The target was a sigma-70 family RNA polymerase sigma factor from Bacillales.

Target sequence: MVIDRLNAAAIEAKTSETVLWEIKAYYMPLIERLAFGNWYKMNNEAHFIDDCYRRIEYAVRSFDIEMGSFDGRARVLIYQSVRQYCGNRGGKRKVLQLVGEDLDLFQKEDTKVNVEEDVVYALVAEEEVYEKYCEREIDKLIVGIVLHSDHLRSKSDIVRKLAKETGRTFNSARGAVRSLVRRKRVAS

Starting minibinder sequence: SMSLFDEFAIILDDILDQIEEAVNTPVDSELSREEKEDRVEDLWDQFDEALKEFNEKYEKELQ

Folding the sequences together gives this model.
């Protein structure tokens, strides 16, 4: 029932701000659930929420019933925003999470005010991360992947990039990553 | 027939439901924190792969 009403509403929303707001309200529970889900710290939840509503507006403008349901279109566009906002920050934090170190030693409140400290922290901490966590040459590659790659969501992303860079099989690369993680977990 | 958007909305919805279930499963004597984190990370990897597949197919349809 809801899908047929959504399709009709989407067509009307092309020319009605009231109906557009009704569509946004319909998706608000999903967007809030995604914004406050906690797999990786989402970079600026308010901005993600705004982006989702802009994507709903685009979904209305571009809606063509011959290309599928409005619900399908809206959901895929929202889910693309989830990927965009979940995976793009904190390579140093991701390395520390991978090896189990507490980030509190180097972390400041996430604010915009102390740019000079953020730059010094990033530079010093990166070199310190390599020295602290890399015993094998392959460790340097693993840490470099974590520090410098976009889109890392999981250990599997790291393993896949390591396999590609080294010519190892996926299982061999996974073993190398697991060995690094286990070694640092025990040592800490 | 099912459109590309409808197909992938179903796929992505299913993966997200599994992520929520995994995140909400408590750590106990049968499920370690590491096992839970690995499960959640593997599910996010599946989510990312599904989005990459969608993008590839969508670009082909636009040609």
């Amino acid at each position: 029932m809801v899908i047929d009403r959504l399709n009709a509403a989407a067509i009307e929303a092309k020319t009605s701000e009231t109906v557009l707001w009704e569509i946004k309200a319909y998706y608000m529970p999903l967007i809030e659930r995604l914004a406050f889900g906690n797999w990786y710290k989402m970079n600026n939840e308010a901005h993600f929420i705004d982006d989702c509503y802009r994507r709903i507006e685009y979904a209305v403008r571009s809606f063509d019933i011959e290309m599928g349901s409005f619900d399908g279109r809206a959901r895929v566009l929202i889910y693309q925003s989830v990927r965009q906002y979940c995976g793009n920050r904190g390579g140093k934090r991701k390395v520390l999470q991978l090896v189990g170190e507490d980030l509190d030693l180097f972390q400041k409140e996430d604010t915009k005010v102390n740019v000079e400290e953020d730059v010094v922290y990033a530079l010093v901490a990166e070199e310190e991360v390599y020295e602290k966590y890399c015993e094998r040459e392959i460790d340097k590659l693993i840490v470099g992947i974590v520090l410098h790659s976009d889109h890392l969501r999981s250990k599997s992303d790291i393993v896949r990039k390591l396999a590609k860079e080294t010519g190892r099989t996926f299982n061999s690369a996974r073993g190398a990553v697991r060995s690094l993680v286990r070694r640092k977990r025990v040592a800490s | 027939s099912m459109s590309l958007f409808d197909e992938f909305a179903i796929i992505l919805d299913d993966i997200l439901d599994q992520i929520e279930e995994a995140v909400n499963t408590p750590v106990d004597s049968e499920l370690s924190r590491e096992e839970k984190e690995d499960r959640v990370e593997d599910l996010w990897d599946q989510f990312d792969e599904a989005l990459k597949e969608f993008n590839e197919k969508y670009e082909k349809e636009l040609q």

All structures and binding effects here are model predictions, and experiments might show otherwise.

In round 1, Asp13→Arg/Leu16→Phe was predicted to be tolerated, without advantage, so the starting design was kept. On the binder's first helix, Asp13 had formed a salt bridge with target Arg75 and a hydrogen bond to target Tyr79, whereas Arg13 only grazed the tyrosine. Phe16 kept the leucine's packing against target Leu34 and Tyr79 and also reached Trp39. The added hydrophobic contact may have offset the polar losses.

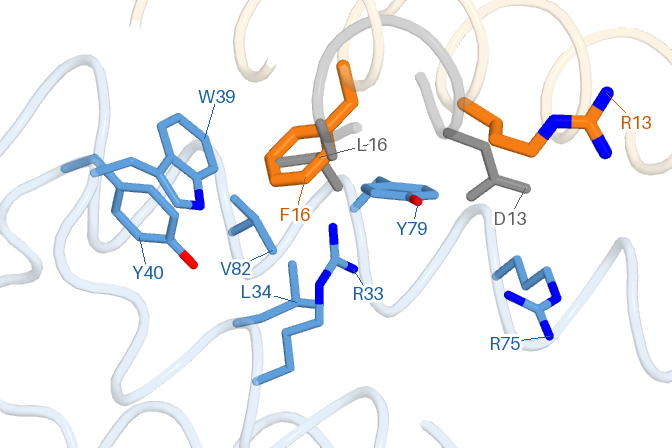
Leu16→Phe/Asp13→Arg, with old side chains in gray, new ones in orange, and target residues including Leu34, Trp39, Arg75 and Tyr79 in blue. The close-ups each come from a single predicted structure, whose polar contacts are dashed; the text follows the consensus of the predictions, so the two can differ.

Round 2 tried Trp44→Ile/Asp45→Leu on the second helix and was predicted to be damaging. Trp44 had spanned target Trp39 and Val82, but the smaller isoleucine reached only Trp39. Leu45 lost the aspartate's faint contact with target Ser154. Reduced packing at position 44 was a plausible cause, though neither substitution was tested alone.

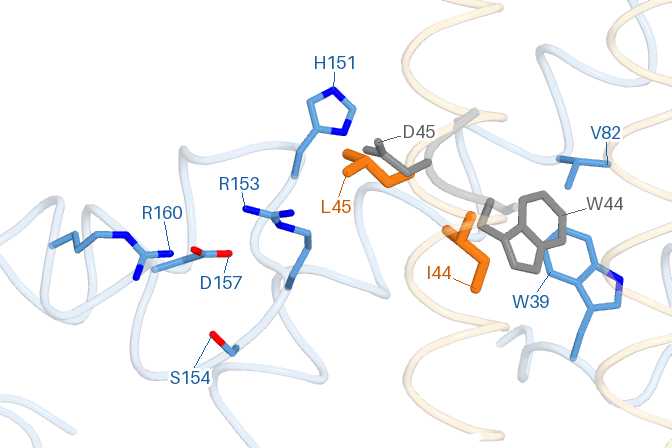
Trp44→Ile/Asp45→Leu, with target residues including Trp39, Val82 and Ser154.

For round 3, Asp13→Glu/Asp48→Phe was predicted to be severely damaging. The variant could not be placed reliably on the target, leaving its contacts unknown. Binder Asp48, on the second helix, had formed a salt bridge with target Arg83, which phenylalanine could not supply.

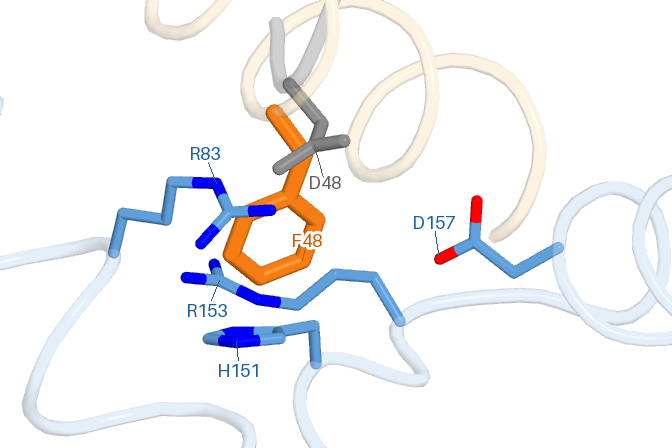
Asp48→Phe laid onto the earlier design's pose, with target Arg83, His151, Arg153 and Asp157.

Asp13→Gln/Glu34→Val, in round 4, was predicted to be advantageous and gave the best design so far. Gln13 replaced the salt bridge to target Arg75 with a hydrogen bond, while still bonding to and resting against Tyr79. On the second helix, Val34 met target Arg182, where glutamate had lacked a stable partner. The binder shifted, pairing its Glu37 with target Arg185, and either substitution could have supplied the gain.

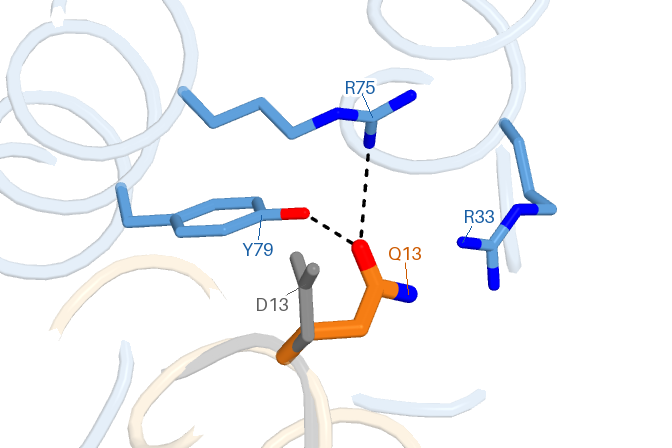
Asp13→Gln, with target Arg33, Arg75 and Tyr79.

Round 5 combined Glu20→Asp/Arg33→Glu/Asp48→Phe, with a severely damaging predicted effect. No dependable model of the complex emerged. Beforehand, binder Glu20 had paired with target Arg33 and binder Asp48 with target Arg83, while the binder's own Arg33 had no lasting contact. Asp48→Phe was shared with round 3, making it the main suspect.

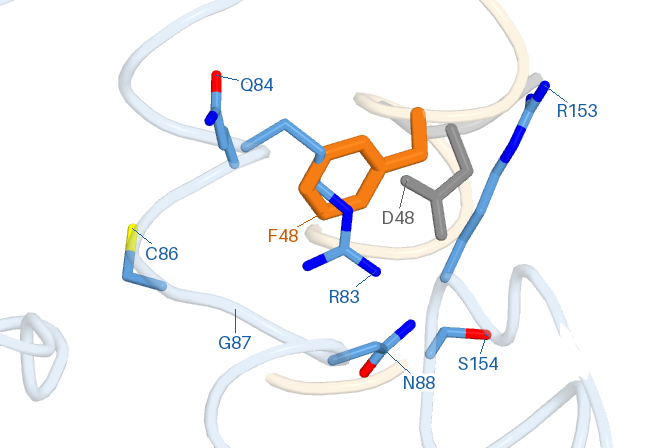
Asp48→Phe superimposed on the earlier design's pose, with target residues including Arg83, Gln84 and Cys86.

In round 6, Phe5→Gln/Asp6→Asn/Asp38→Glu was predicted to be highly damaging. Near the start of the first helix, Phe5 had covered target Gly72, Arg73 and Val76. Gln5 retained only Arg73 of these and hydrogen-bonded to the backbone of target Met67. Asn6 preserved the bonds to target Ser69, while Glu38 lost the aspartate's salt bridge to target Arg178. Losing the aromatic cover probably mattered, although salt bridges to target Lys155 and Arg185 also disappeared.

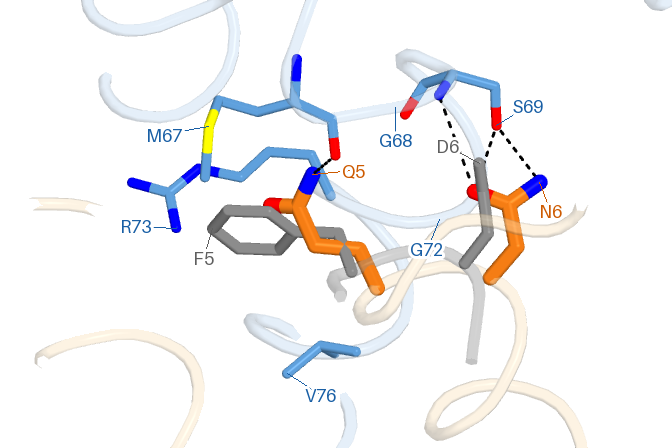
Phe5→Gln/Asp6→Asn, with target residues including Met67, Ser69, Gly72, Arg73 and Val76.

The prediction for round 7, Leu16→Arg/Glu30→Gln/Asp45→Lys, was damaging. Arg16 kept the leucine's contact with target Tyr79 and added Leu34 and Trp39, but brought a positive charge near target Arg33. Lys45 lost the aspartate's hydrogen bond to target Ser156, and binder loop position 30 stayed unengaged. The added positive charges likely suited this basic surface poorly.

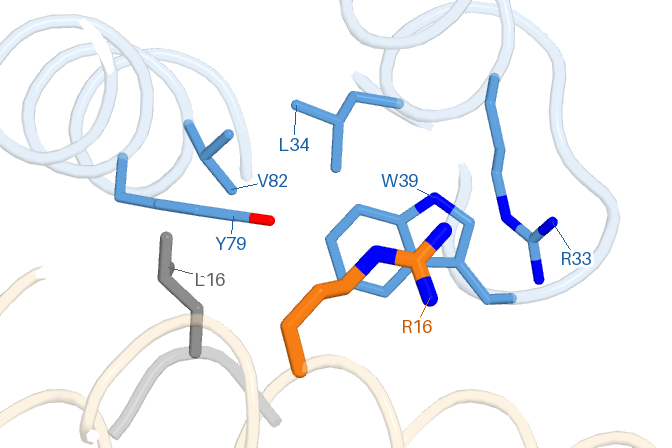
Leu16→Arg, with target Arg33, Leu34, Trp39, Tyr79 and Val82.

Round 8 introduced Ser3→Ala/Val34→Glu/Lys52→Asp, which was predicted to be advantageous and was carried forward. On the second helix, Lys52 had only brushed target Arg153, whereas Asp52 formed a salt bridge with target Arg83. Ala3 gave up a hydrogen bond to the target's Met67 backbone, and the restored Glu34 scarcely reached target Arg182. The charge reversal at position 52 was thus the likeliest contributor, and Val34 appeared dispensable.

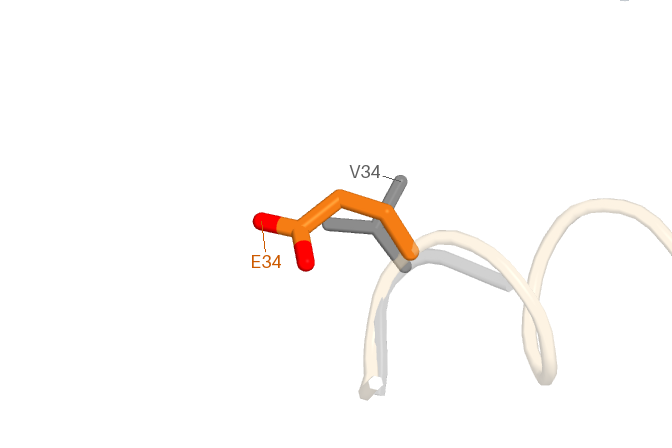
Val34→Glu, with the old binder laid onto the new pose and no target residue near enough to draw.

Asp28→Ser/Glu37→Ile followed in round 9 and was predicted to be advantageous, becoming the best design so far. Binder loop position 28 had no stable partner before or after. Ile37 only skimmed target Arg185, and the glutamate it replaced had already lost its salt bridge there. The contacts did not explain the gain.

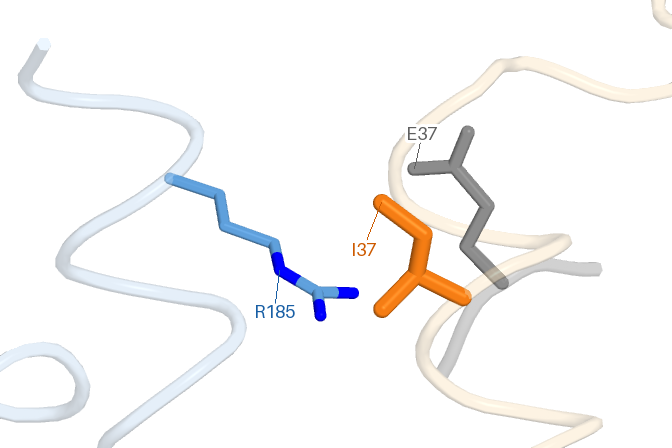
Glu37→Ile, with target Arg185.

In round 10, Leu16→Thr/Asp45→Tyr was predicted to be severely damaging. Threonine, smaller and more polar than leucine, held on to target Tyr79 but lost Leu34, and binder Asp17 parted from target Arg33. Tyr45 extended the aspartate's contact with target Lys155 to Arg174 and Arg178. That broader packing apparently could not make up for a looser first helix, the loss of a negative charge, or both.

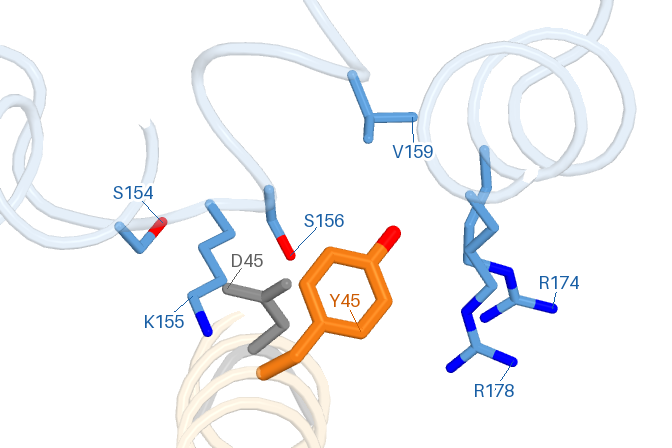
Asp45→Tyr, with target residues including Lys155, Arg174 and Arg178.

Round 11, Glu20→Lys/Asn55→Tyr, came out as highly damaging in the prediction. Lys20 lay against target Trp39 instead of forming the glutamate's salt bridge with target Arg33, and binder Asp17 lost its bridge to that arginine too. Tyr55 packed against and hydrogen-bonded to target Gln80, which asparagine had hardly reached. Since position 55 gained contact, the charge reversal at position 20 seemed the more probable cause.

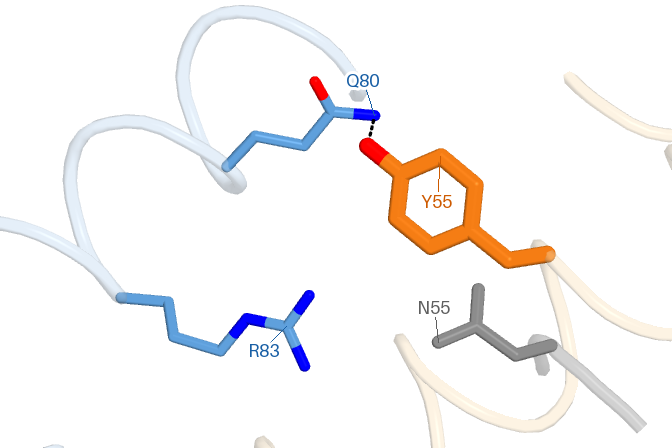
Asn55→Tyr, with target Gln80 and Arg83.

The substitutions of round 12, Leu12→Met/Asp42→Glu, were predicted to be damaging. Met12 added target Val76 to the leucine's contact with Tyr79, but Glu42 lost the aspartate's salt bridge to target Arg178. The binder moved, gaining bonds to target Lys41 and Asn88 while its Asp48 lost the bridge to target Arg83. Even conservative substitutions seemed able to upset the charge pairing.

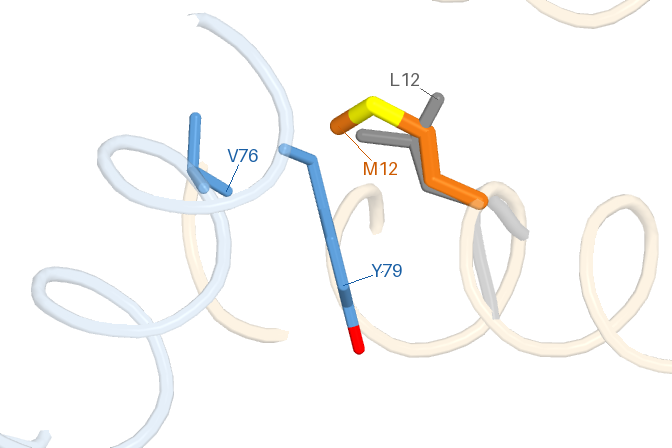
Leu12→Met, with the old binder laid onto the new pose beside target Val76 and Tyr79.

Round 13 tested Glu34→Asp/Asp52→Lys, and the predicted effect was damaging. Glu34 had rested against target Arg185, and Asp52 had by now bridged target Arg83 and Arg160. Neither replacement held a lasting contact. Putting lysine back near these arginines mirrored round 8 and supported a preference for aspartate, though position 34 changed both times.

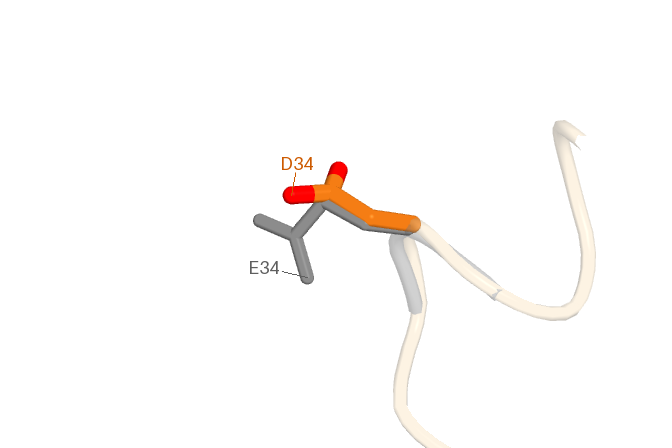
Glu34→Asp, with the old binder overlaid on the new pose and no target residue close enough to show.

In round 14, Ile19→His/Asp45→Tyr was predicted to be damaging. On the first helix, Ile19 had lightly touched target Asn38 and Tyr40, and His19 packed against Tyr40 and hydrogen-bonded to it. However, binder Trp44 lost its own bond to that tyrosine and its contact with target Asn38, while Tyr45 kept little of the aspartate's packing against target Lys155. The new bond may have come at the expense of existing interactions.

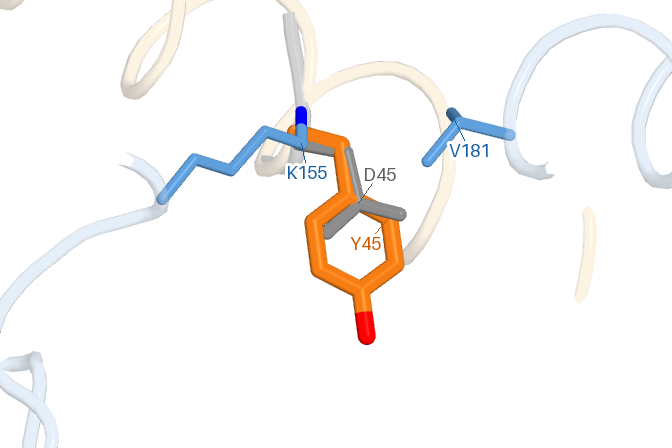
Asp45→Tyr, with the old binder laid onto the new pose beside target Lys155 and Val181.

Asp6→Glu/Asn55→Asp, in round 15, was predicted to be tolerated, leaving the best design so far unchanged. Glu6 kept the hydrogen bond to target Ser69 and also reached its backbone. Asp55 turned a marginal contact with target Arg83 into a salt bridge, but binder Asp48 lost its bridge there and binder Gln13 lost its bond to target Arg75. Gains and losses appeared to cancel.

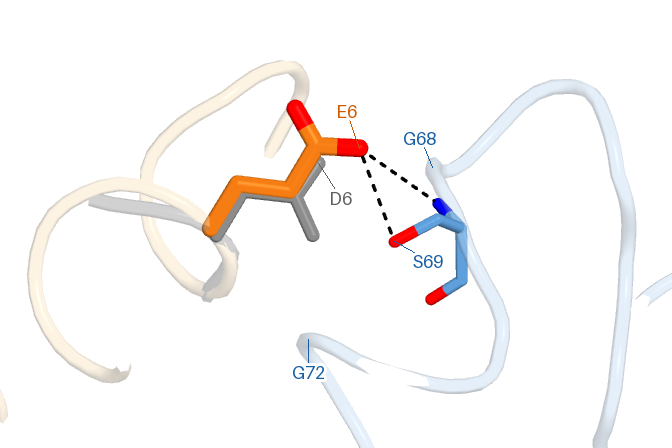
Asp6→Glu, with the old binder overlaid on the new pose beside target Gly68, Ser69 and Gly72.

Round 16 tried Phe5→Gly/Asp6→Glu, which was predicted to be severely damaging. Without the ring, position 5 lost target Arg73 and only grazed Gly72 and Val76, and other first-helix contacts loosened. Glu6 still bonded to target Ser69 and had been tolerated in round 15, which pointed to the removal of Phe5.

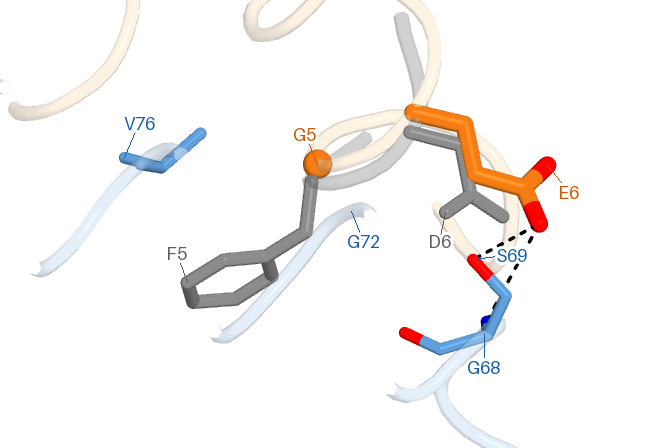
Phe5→Gly/Asp6→Glu, with the old binder laid onto the new pose beside target Gly68, Ser69, Gly72 and Val76.

For round 17, Asp45→Gly/Asp52→Glu was predicted to be highly damaging. Gly45 lost the contact with target Lys155, and Glu52, despite its unchanged charge, bridged neither Arg83 nor Arg160 of the target. Side-chain length may have mattered at position 52, and glycine may also have destabilized the second helix.

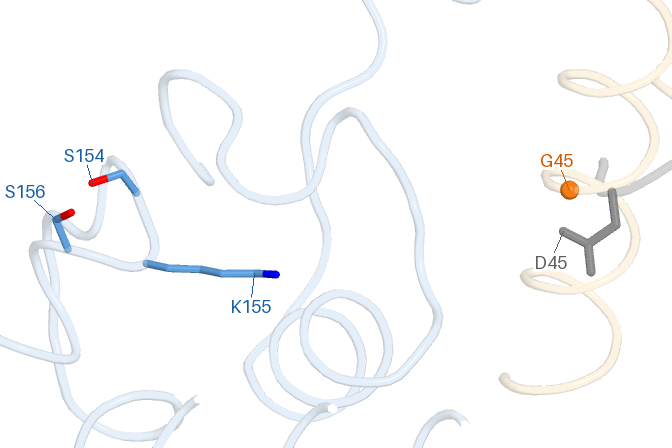
Asp45→Gly, with target Ser154, Lys155 and Ser156.

The best design overall came from round 9 and carried Ser3→Ala/Asp13→Gln/Asp28→Ser/Glu37→Ile/Lys52→Asp. It was predicted to be far better than the start, and its interface was modelled with confidence.

Final sequence: SMALFDEFAIILQDILDQIEEAVNTPVSSELSREEKIDRVEDLWDQFDEALDEFNEKYEKELQ

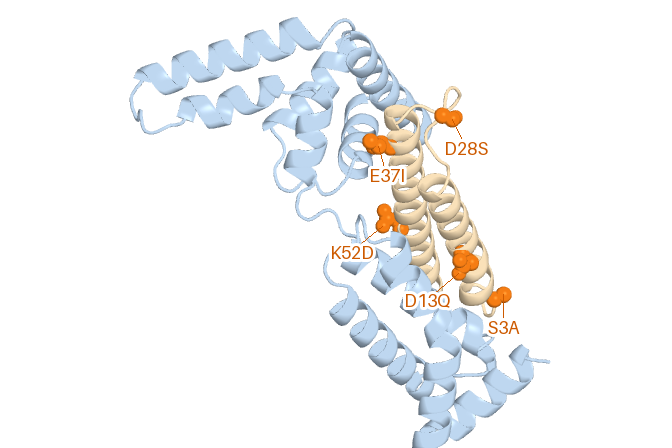
The whole final complex, with the target in pale blue, the binder in pale orange, and side chains that differ from the start as orange spheres.

Taken together, the predictions favored hydrophobic anchors flanked by acidic side chains, though substitutions always came in groups and individual roles remained inferences. On the binder's first helix, they favored aromatic Phe5 over target Gly72, Arg73 and Val76, and leucine or phenylalanine at position 16 against target Leu34 and Tyr79. Around these sat a hydrogen-bonding residue at position 6 for target Ser69, Gln13 for target Arg75 and Tyr79, and acids at positions 17 and 20 for target Arg33.

On the second helix, the predictions favored bulky Trp44 against target Asn38, Tyr40, Val82 and Cys86, with the unvaried binder residues Phe47, Leu51 and Phe54 continuing the hydrophobic face. They also favored aspartates at binder positions 42, 45, 48 and 52, facing target Arg178, Lys155, Arg83 and Arg160. They argued against shrinking the anchors at positions 5, 16 and 44, placing positive charge at 16, 20, 45 or 52, putting phenylalanine at 48, or assuming that glutamate could stand in for aspartate at 42 or 52.